# Substitutions in a nanobody against a Streptomyces acyl carrier protein

Our target is an acyl carrier protein from Streptomyces: MATTASHLIEILSHKFDLGDHITPTTPFTDLDLDSLVLVELAVILSRTYGVPVDESELAEAGTVDEVVALLATKRTAAA

Our starting binder is this nanobody, numbered sequentially along the chain: QVQLVETGGGLVQAGGSLRLSCVASGGTSGIIDQGWFRQAPGKERDFVAGILVRSGVTYYQDSVKGRFTISRDNAKNTVYLQMNSLKPEDTAVYYCKAVLRLSDYYSDADEVWGRGTLVTVSS

This is the structural model for those sequences.
Amino acid sequence: MATTASHLIEILSHKFDLGDHITPTTPFTDLDLDSLVLVELAVILSRTYGVPVDESELAEAGTVDEVVALLATKRTAAA
Amino acid sequence: QVQLVETGGGLVQAGGSLRLSCVASGGTSGIIDQGWFRQAPGKERDFVAGILVRSGVTYYQDSVKGRFTISRDNAKNTVYLQMNSLKPEDTAVYYCKAVLRLSDYYSDADEVWGRGTLVTVSS
């Protein structure tokens, strides 16, 4: 069953090749994310979820779980 | 059941300031994120500002950065929106929103909205 958290983990693990042991609470600092990856991730999330997101917000959120919370707050309503 | 009540709206001249409050009550321990939205007459409801409850990280719509500040008092379960340098285009009903850890994050069942407070900025 796909969730927003599992979708983000899939992107990090496979698109950015950051490992197979990422959890919703794994700190991004443990993943050695550079700013370019975060910029690309922000573009992907903005496009996919229809809300503006930038790399500083992702860096400050710091985990998949917190990014999912930020995305949920920014949207107005589900269809 | 979580309930949100906004206060602090009113009439203010351009360049002025207002502070909005959003008091949460009920089962508030499940709240993971809070934010403010606004809806101007004839427009869709737009995101304004948010705050991650666990980390305290804040984030903003570009049009309000540097003018608005969101904050949270955890002891009071209250979120604030300090609005400075107000412009007529900030006129809207401002809504508080809370996101709860109950299910999938993009479900309407995970969200609670307040009833709104009107902010009018005159030129």
């Amino acid at each position: 069953m796909a969730t927003t958290a599992s979708h983000l983990i899939e992107i990090l693990s496979h698109k950015f090749d950051l490992g197979d042991h990422i959890t919703p609470t794994t700190p991004f600092t443990d993943l050695d994310l550079d700013s370019l990856v975060l910029v690309e991730l922000a573009v992907i999330l903005s496009r996919t979820y229809g809300v503006p997101v930038d790399e500083s917000e992702l860096a400050e959120a710091g985990t998949v779980d917190e990014v999912v919370a930020l995305l949920a707050t920014k949207r107005t309503a589900a269809a | 059941q979580v309930q949100l009540v906004e206060t602090g709206g009113g009439l203010v001249q351009a360049g002025g300031s207002l502070r909005l409050s959003c008091v949460a009550s009920g089962g508030t321990s499940g709240i993971i994120d809070q934010g403010w939205f606004r809806q101007a007459p004839g427009k869709e409801r737009d995101f304004v500002a948010g705050i991650l409850v666990r980390s305290g990280v804040t984030y903003y719509q570009d049009s309000v950065k540097g003018r608005f500040t969101i904050s949270r008092d955890n002891a009071k379960n209250t979120v604030y929106l300090q609005m400075n340098s107000l412009k007529p285009e900030d006129t809207a009903v401002y809504y508080c929103k809370a996101v709860l850890r109950l299910s999938d994050y993009y479900s309407d069942a995970d969200e609670v909205w307040g009833r709104g407070t009107l902010v009018t900025v005159s030129s």

Nothing here is measured in a lab: every structure, and every call on an effect, comes from computational prediction.

1. We begin with A to V at position 109, in the binder's CDR3, where alanine has no steady contact with the target. The substitution strengthens predicted binding. Valine only grazes the target's V68 and A72, but the binder's Y105 now meets target P24 and T25, so the benefit may come from how the loop settles. This variant becomes our reference, the design to beat.

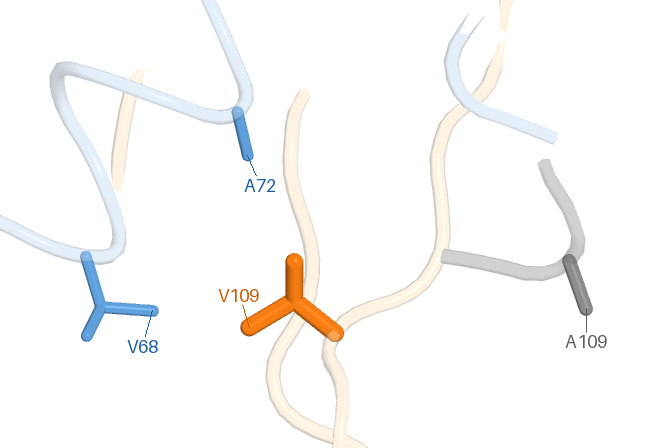
A to V at position 109 beside target V68 and A72, with the old binder laid onto the new pose, the old side chain gray, the new one orange and target residues blue. Only one of the repeated predictions is pictured each time, with dashes for its possible hydrogen bonds; the text counts only contacts that most of the models share.

2. Next is K to R at position 97, at the base of CDR3. Lysine hydrogen-bonds to the target's backbone at A72, T73 and R75, where a helix ends. Binding drops sharply, per the model, which cannot place the binder reliably. Arginine keeps the charge, but its broad, flat tip probably cannot fit where lysine's compact amine does. We keep lysine.

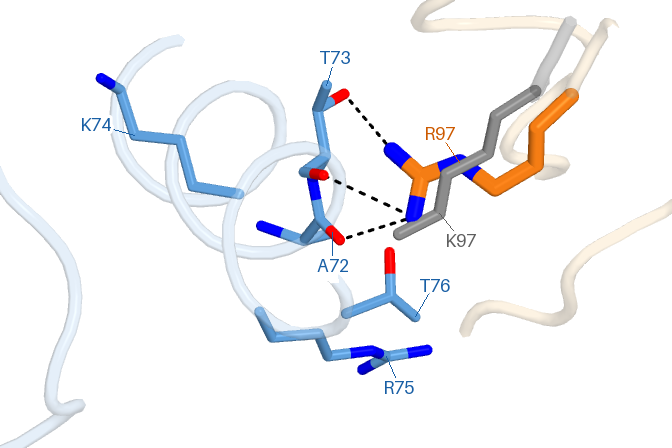
K to R at position 97, with target A72 through T76.

3. Now take D to A at position 33, in CDR1. Aspartate lies against target A69 and T73, hydrogen-bonding to T73 and the backbone of L70. Following the substitution, predicted binding is enhanced. Alanine just brushes A69 and T73, while the binder's L52 gains contact with target A69 and L70. Burying a carboxylate here may cost more than its hydrogen bonds repay. This is the new reference.

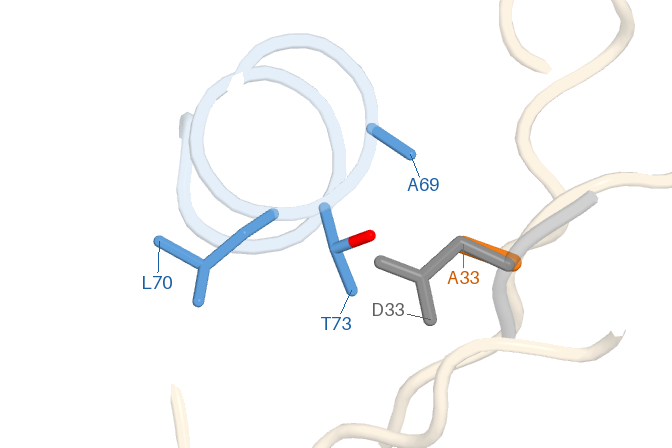
D to A at position 33, with target A69, L70 and T73.

4. In CDR2 we have S to V at position 55, where serine hydrogen-bonds to target E66. With valine, the binder is expected to grip the target better. The hydrogen bond gives way to packing against the same glutamate, perhaps because covering its carbon stem is worth more than a polar bond that water can replace. We carry V55 forward.

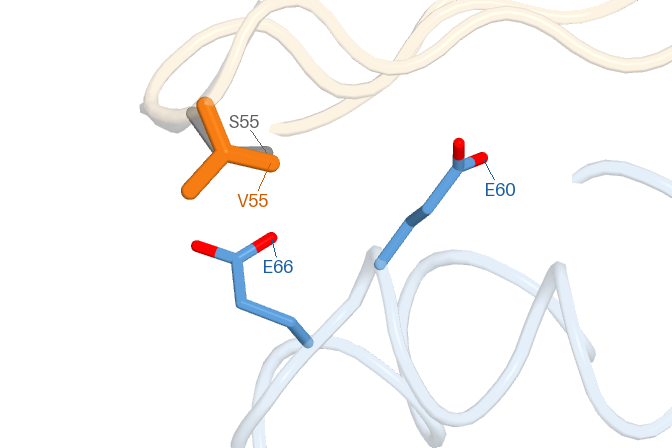
S to V at position 55, with target E60 and E66.

5. Back in CDR3 comes S to D at position 107, where serine rests on target A5. The model places this variant level with the reference. Aspartate hydrogen-bonds to target T3 and the backbone of T4 and A5, as acidic side chains often do at the start of a helix. Those bonds may only offset the cost of shedding water. The reference stands.

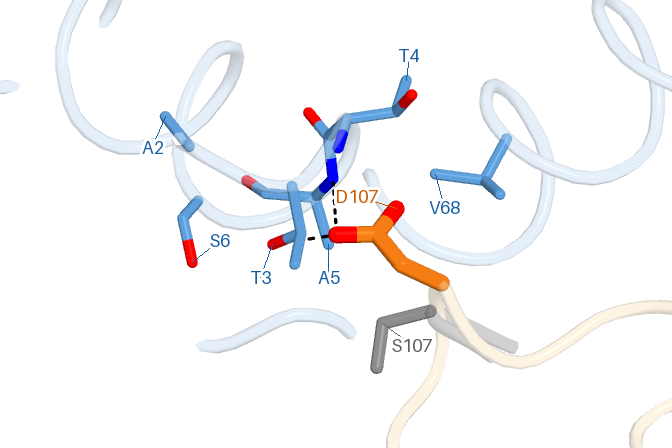
S to D at position 107, with target A2 through S6 and V68.

6. We return to CDR1 for A to V at position 33, where alanine lightly touches target A69 and T73. The substitution greatly weakens predicted binding. Valine makes fuller contact with both, yet the binder's W113 loses target T76. The likely reading is that a branched side chain props the two surfaces apart. Alanine stays.

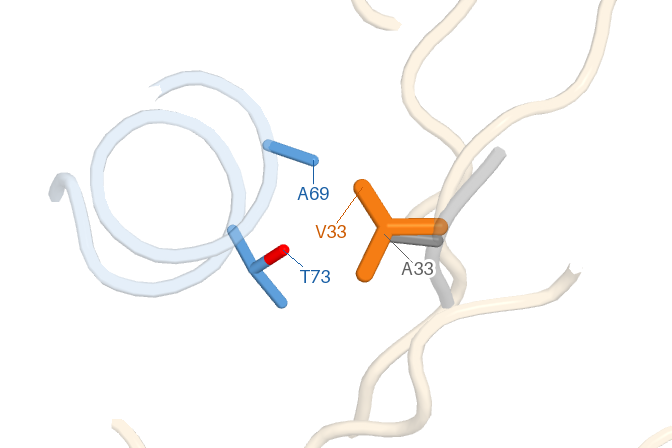
A to V at position 33, with target A69 and T73.

7. This variant has two CDR2 substitutions, L to Y at position 52 and Y to W at position 59. Leucine covers target A61, A69 and L70; tyrosine spans target E57, L70, T73 and K74 and hydrogen-bonds to T73. Modelled binding falls steeply, and no trustworthy complex emerges. Two larger side chains may crowd the helix, though we cannot blame either individually. Neither is kept.

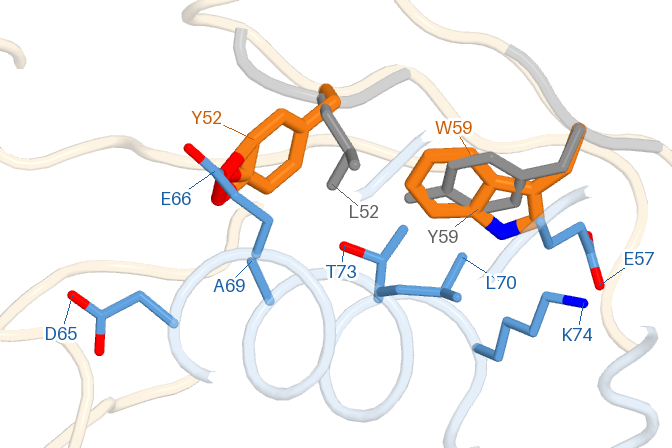
L to Y at position 52 and Y to W at position 59, with target residues including A69, L70, T73 and K74.

8. Consider K to Y at position 97, replacing the lysine that bonds to the target's backbone at A72, T73 and R75. Predicted binding is much reduced. Tyrosine leans on T73 but makes none of those bonds, and the binder's F37 loses target K74 and R75. Together with the arginine result, this suggests the site needs both lysine's charge and its shape, so lysine remains.

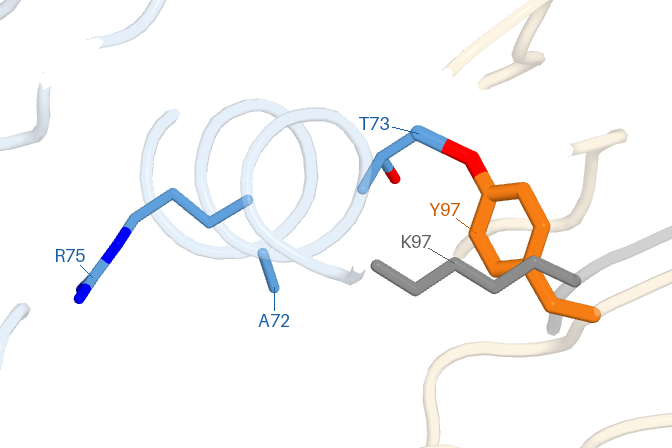
K to Y at position 97, with target A72, T73 and R75.

9. Here is Y to M at position 59, replacing the ring that touches target E57, L70, T73 and K74. With methionine, the binder is predicted to grip about as well. It keeps the last three contacts but loses E57 and the hydrogen bond to T73, so nonpolar coverage seems to be what counts. The reference keeps tyrosine.

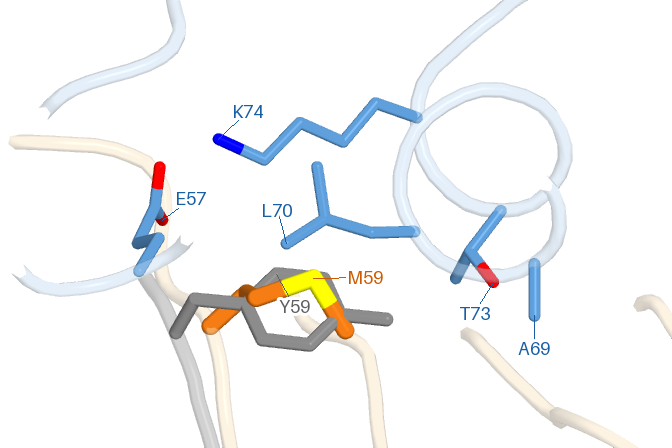
Y to M at position 59, with target E57, A69, L70, T73 and K74.

10. Next, L to I at position 52, where leucine sits against target A61, A69 and L70. The model ranks this variant far below the reference. Isoleucine still meets A69 and L70 but trades A61 for E66. The two side chains are isomers, so shape is the probable cause: branching nearer the backbone may spoil the fit. We keep leucine.

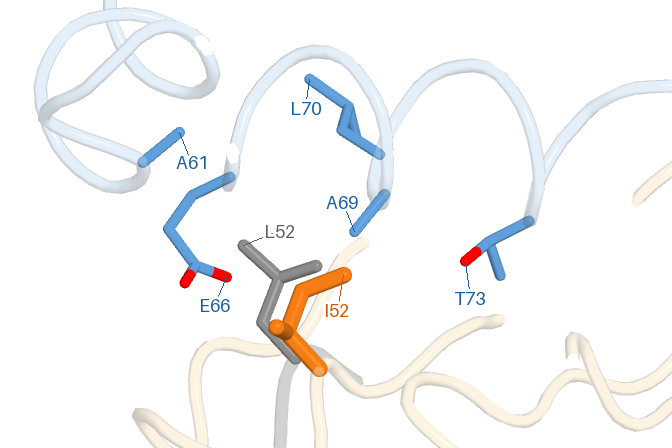
L to I at position 52, with target A61, E66, A69, L70 and T73.

11. Now S to L at position 107, replacing the CDR3 serine that touches target A5. This leaves predicted binding essentially unchanged. Leucine keeps A5 and adds target P24. Since neither an acidic nor a greasy side chain moves the result, this looks like a tolerant edge of the interface. The substitution is not adopted.

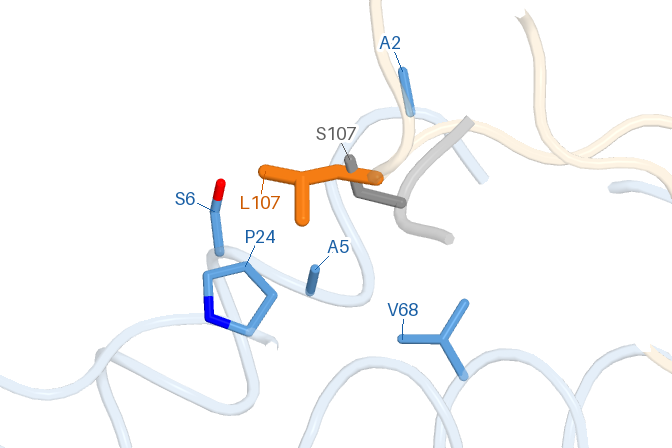
S to L at position 107, with target A2, A5, S6, P24 and V68.

12. Next door is Y to S at position 106, where tyrosine lies against target D65. Binding holds steady, per the model. Serine leaves D65 and merely skims target T3, so the ring's contact apparently contributes little. The reference is unchanged.

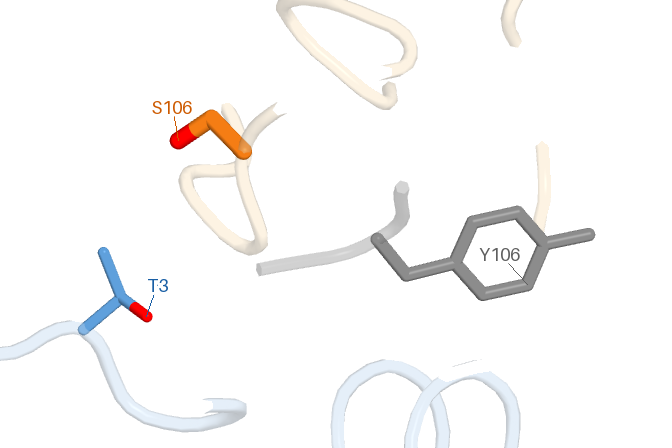
Y to S at position 106 beside target T3, with the old binder laid onto the new pose.

13. We turn to Y to I at position 59, again replacing the tyrosine over target E57, L70, T73 and K74. Predicted binding is about the same afterwards. Isoleucine gives up T73 and holds the rest. Like methionine, it retains L70 and K74, which are plausibly the contacts that matter here. Tyrosine stays.

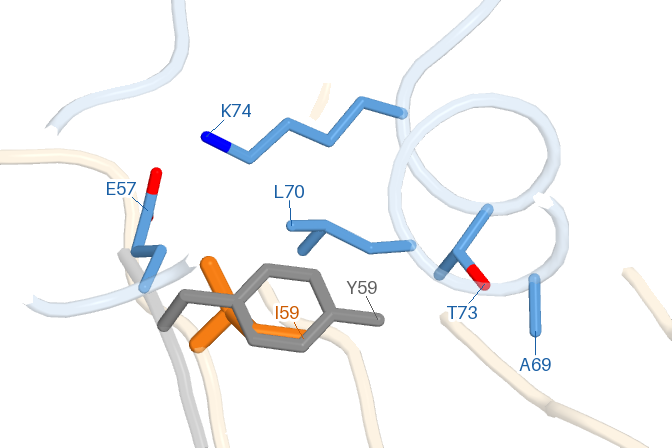
Y to I at position 59, with target E57, A69, L70, T73 and K74.

14. This CDR3 variant combines Y to N at position 105 with E to D at position 111. In the reference, tyrosine has no steady target contact, and glutamate forms a salt bridge with target R75. The modelled grip is much the same. Asparagine grazes target D65, while the shorter aspartate loses the bridge and only brushes R75 and its neighbours. The bridge appears dispensable, unless the two effects cancel. We keep neither.

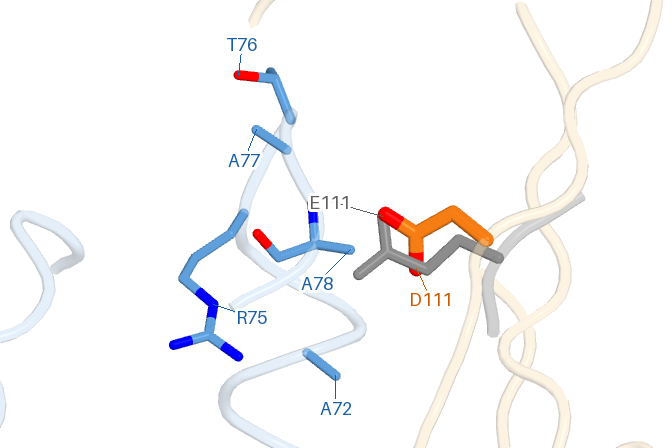
E to D at position 111, with target A72 and R75 through A78.

15. Then comes A to H at position 33, where alanine has its light contact with target A69 and T73. The prediction falls far below the reference, with no dependable binding arrangement. A ring is presumably too large for this gap, which fits alanine also outdoing aspartate and valine. Alanine is retained.

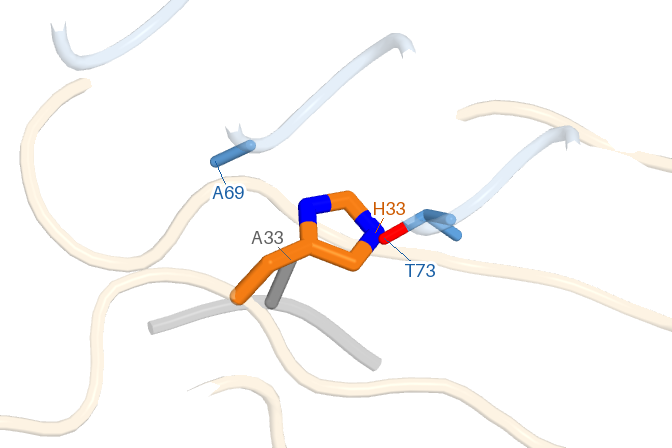
A to H at position 33, with target A69 and T73.

16. Take S to R at position 103 together with S to D at position 107, both in CDR3. The first serine has no steady target contact, and the second touches target A5. The pair strengthens predicted binding. Arginine makes no steady contact either, and aspartate just reaches target T3, but the binder's Y106 and D108 gain hydrogen bonds to target T3 and T4. Aspartate alone changed little and arginine is never tested alone, so the gain could be arginine's or the pair's, perhaps through reshaping the loop. Both are carried forward.

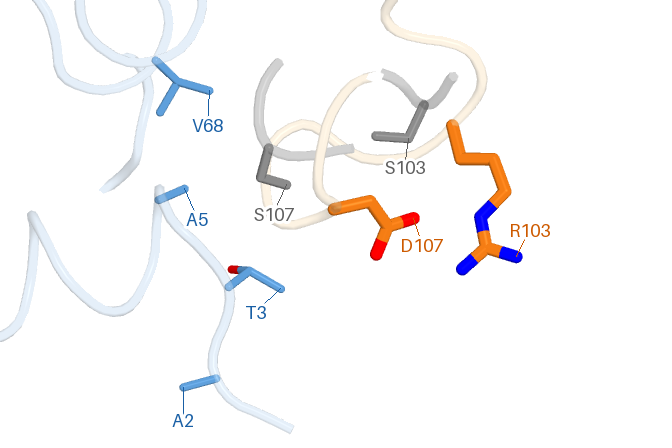
S to R at position 103 and S to D at position 107, with target A2, T3, A5 and V68.

That last variant is the best overall, with a confidently modelled interface and far better predicted binding than the start. It carries A33, V55, R103, D107 and V109, and its sequence is: QVQLVETGGGLVQAGGSLRLSCVASGGTSGIIAQGWFRQAPGKERDFVAGILVRVGVTYYQDSVKGRFTISRDNAKNTVYLQMNSLKPEDTAVYYCKAVLRLRDYYDDVDEVWGRGTLVTVSS

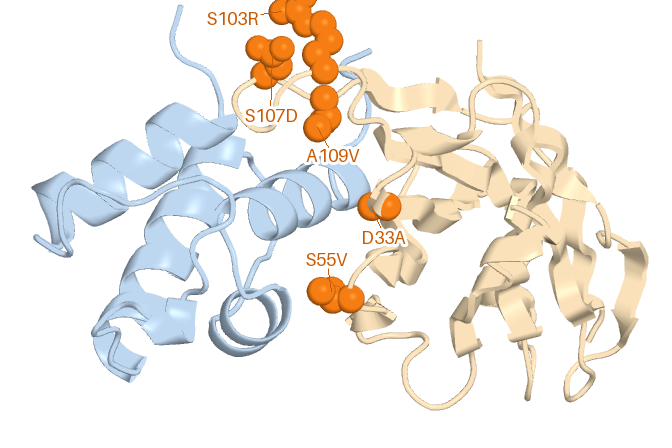
The whole final complex, with the target pale blue, the binder pale orange and the side chains that differ from the start as orange spheres.

So what does this target want? The predictions favor a close fit along its helix from D65 to K74. On the binder, they favor lysine at 97 to bond with the backbone at that helix's end, a small alanine at 33 facing target A69 and T73, and leucine at 52 over target A61, A69 and L70. Valine is preferred to serine at 55, and to alanine at 109. Position 59 accepts tyrosine, methionine or isoleucine across target L70 and K74. The binder's framework residues F37, F47 and W113 cover target T73 to T76, although none is varied here.

CDR3 positions 106 and 107 are more forgiving, and the model favors R103 and D107 together. What it disfavors is bulk or charge at 33, enlarging 52 and 59 at once, and even the conservative swaps to arginine at 97 or isoleucine at 52. In these predictions, a well-fitting side chain counts for more than an extra contact.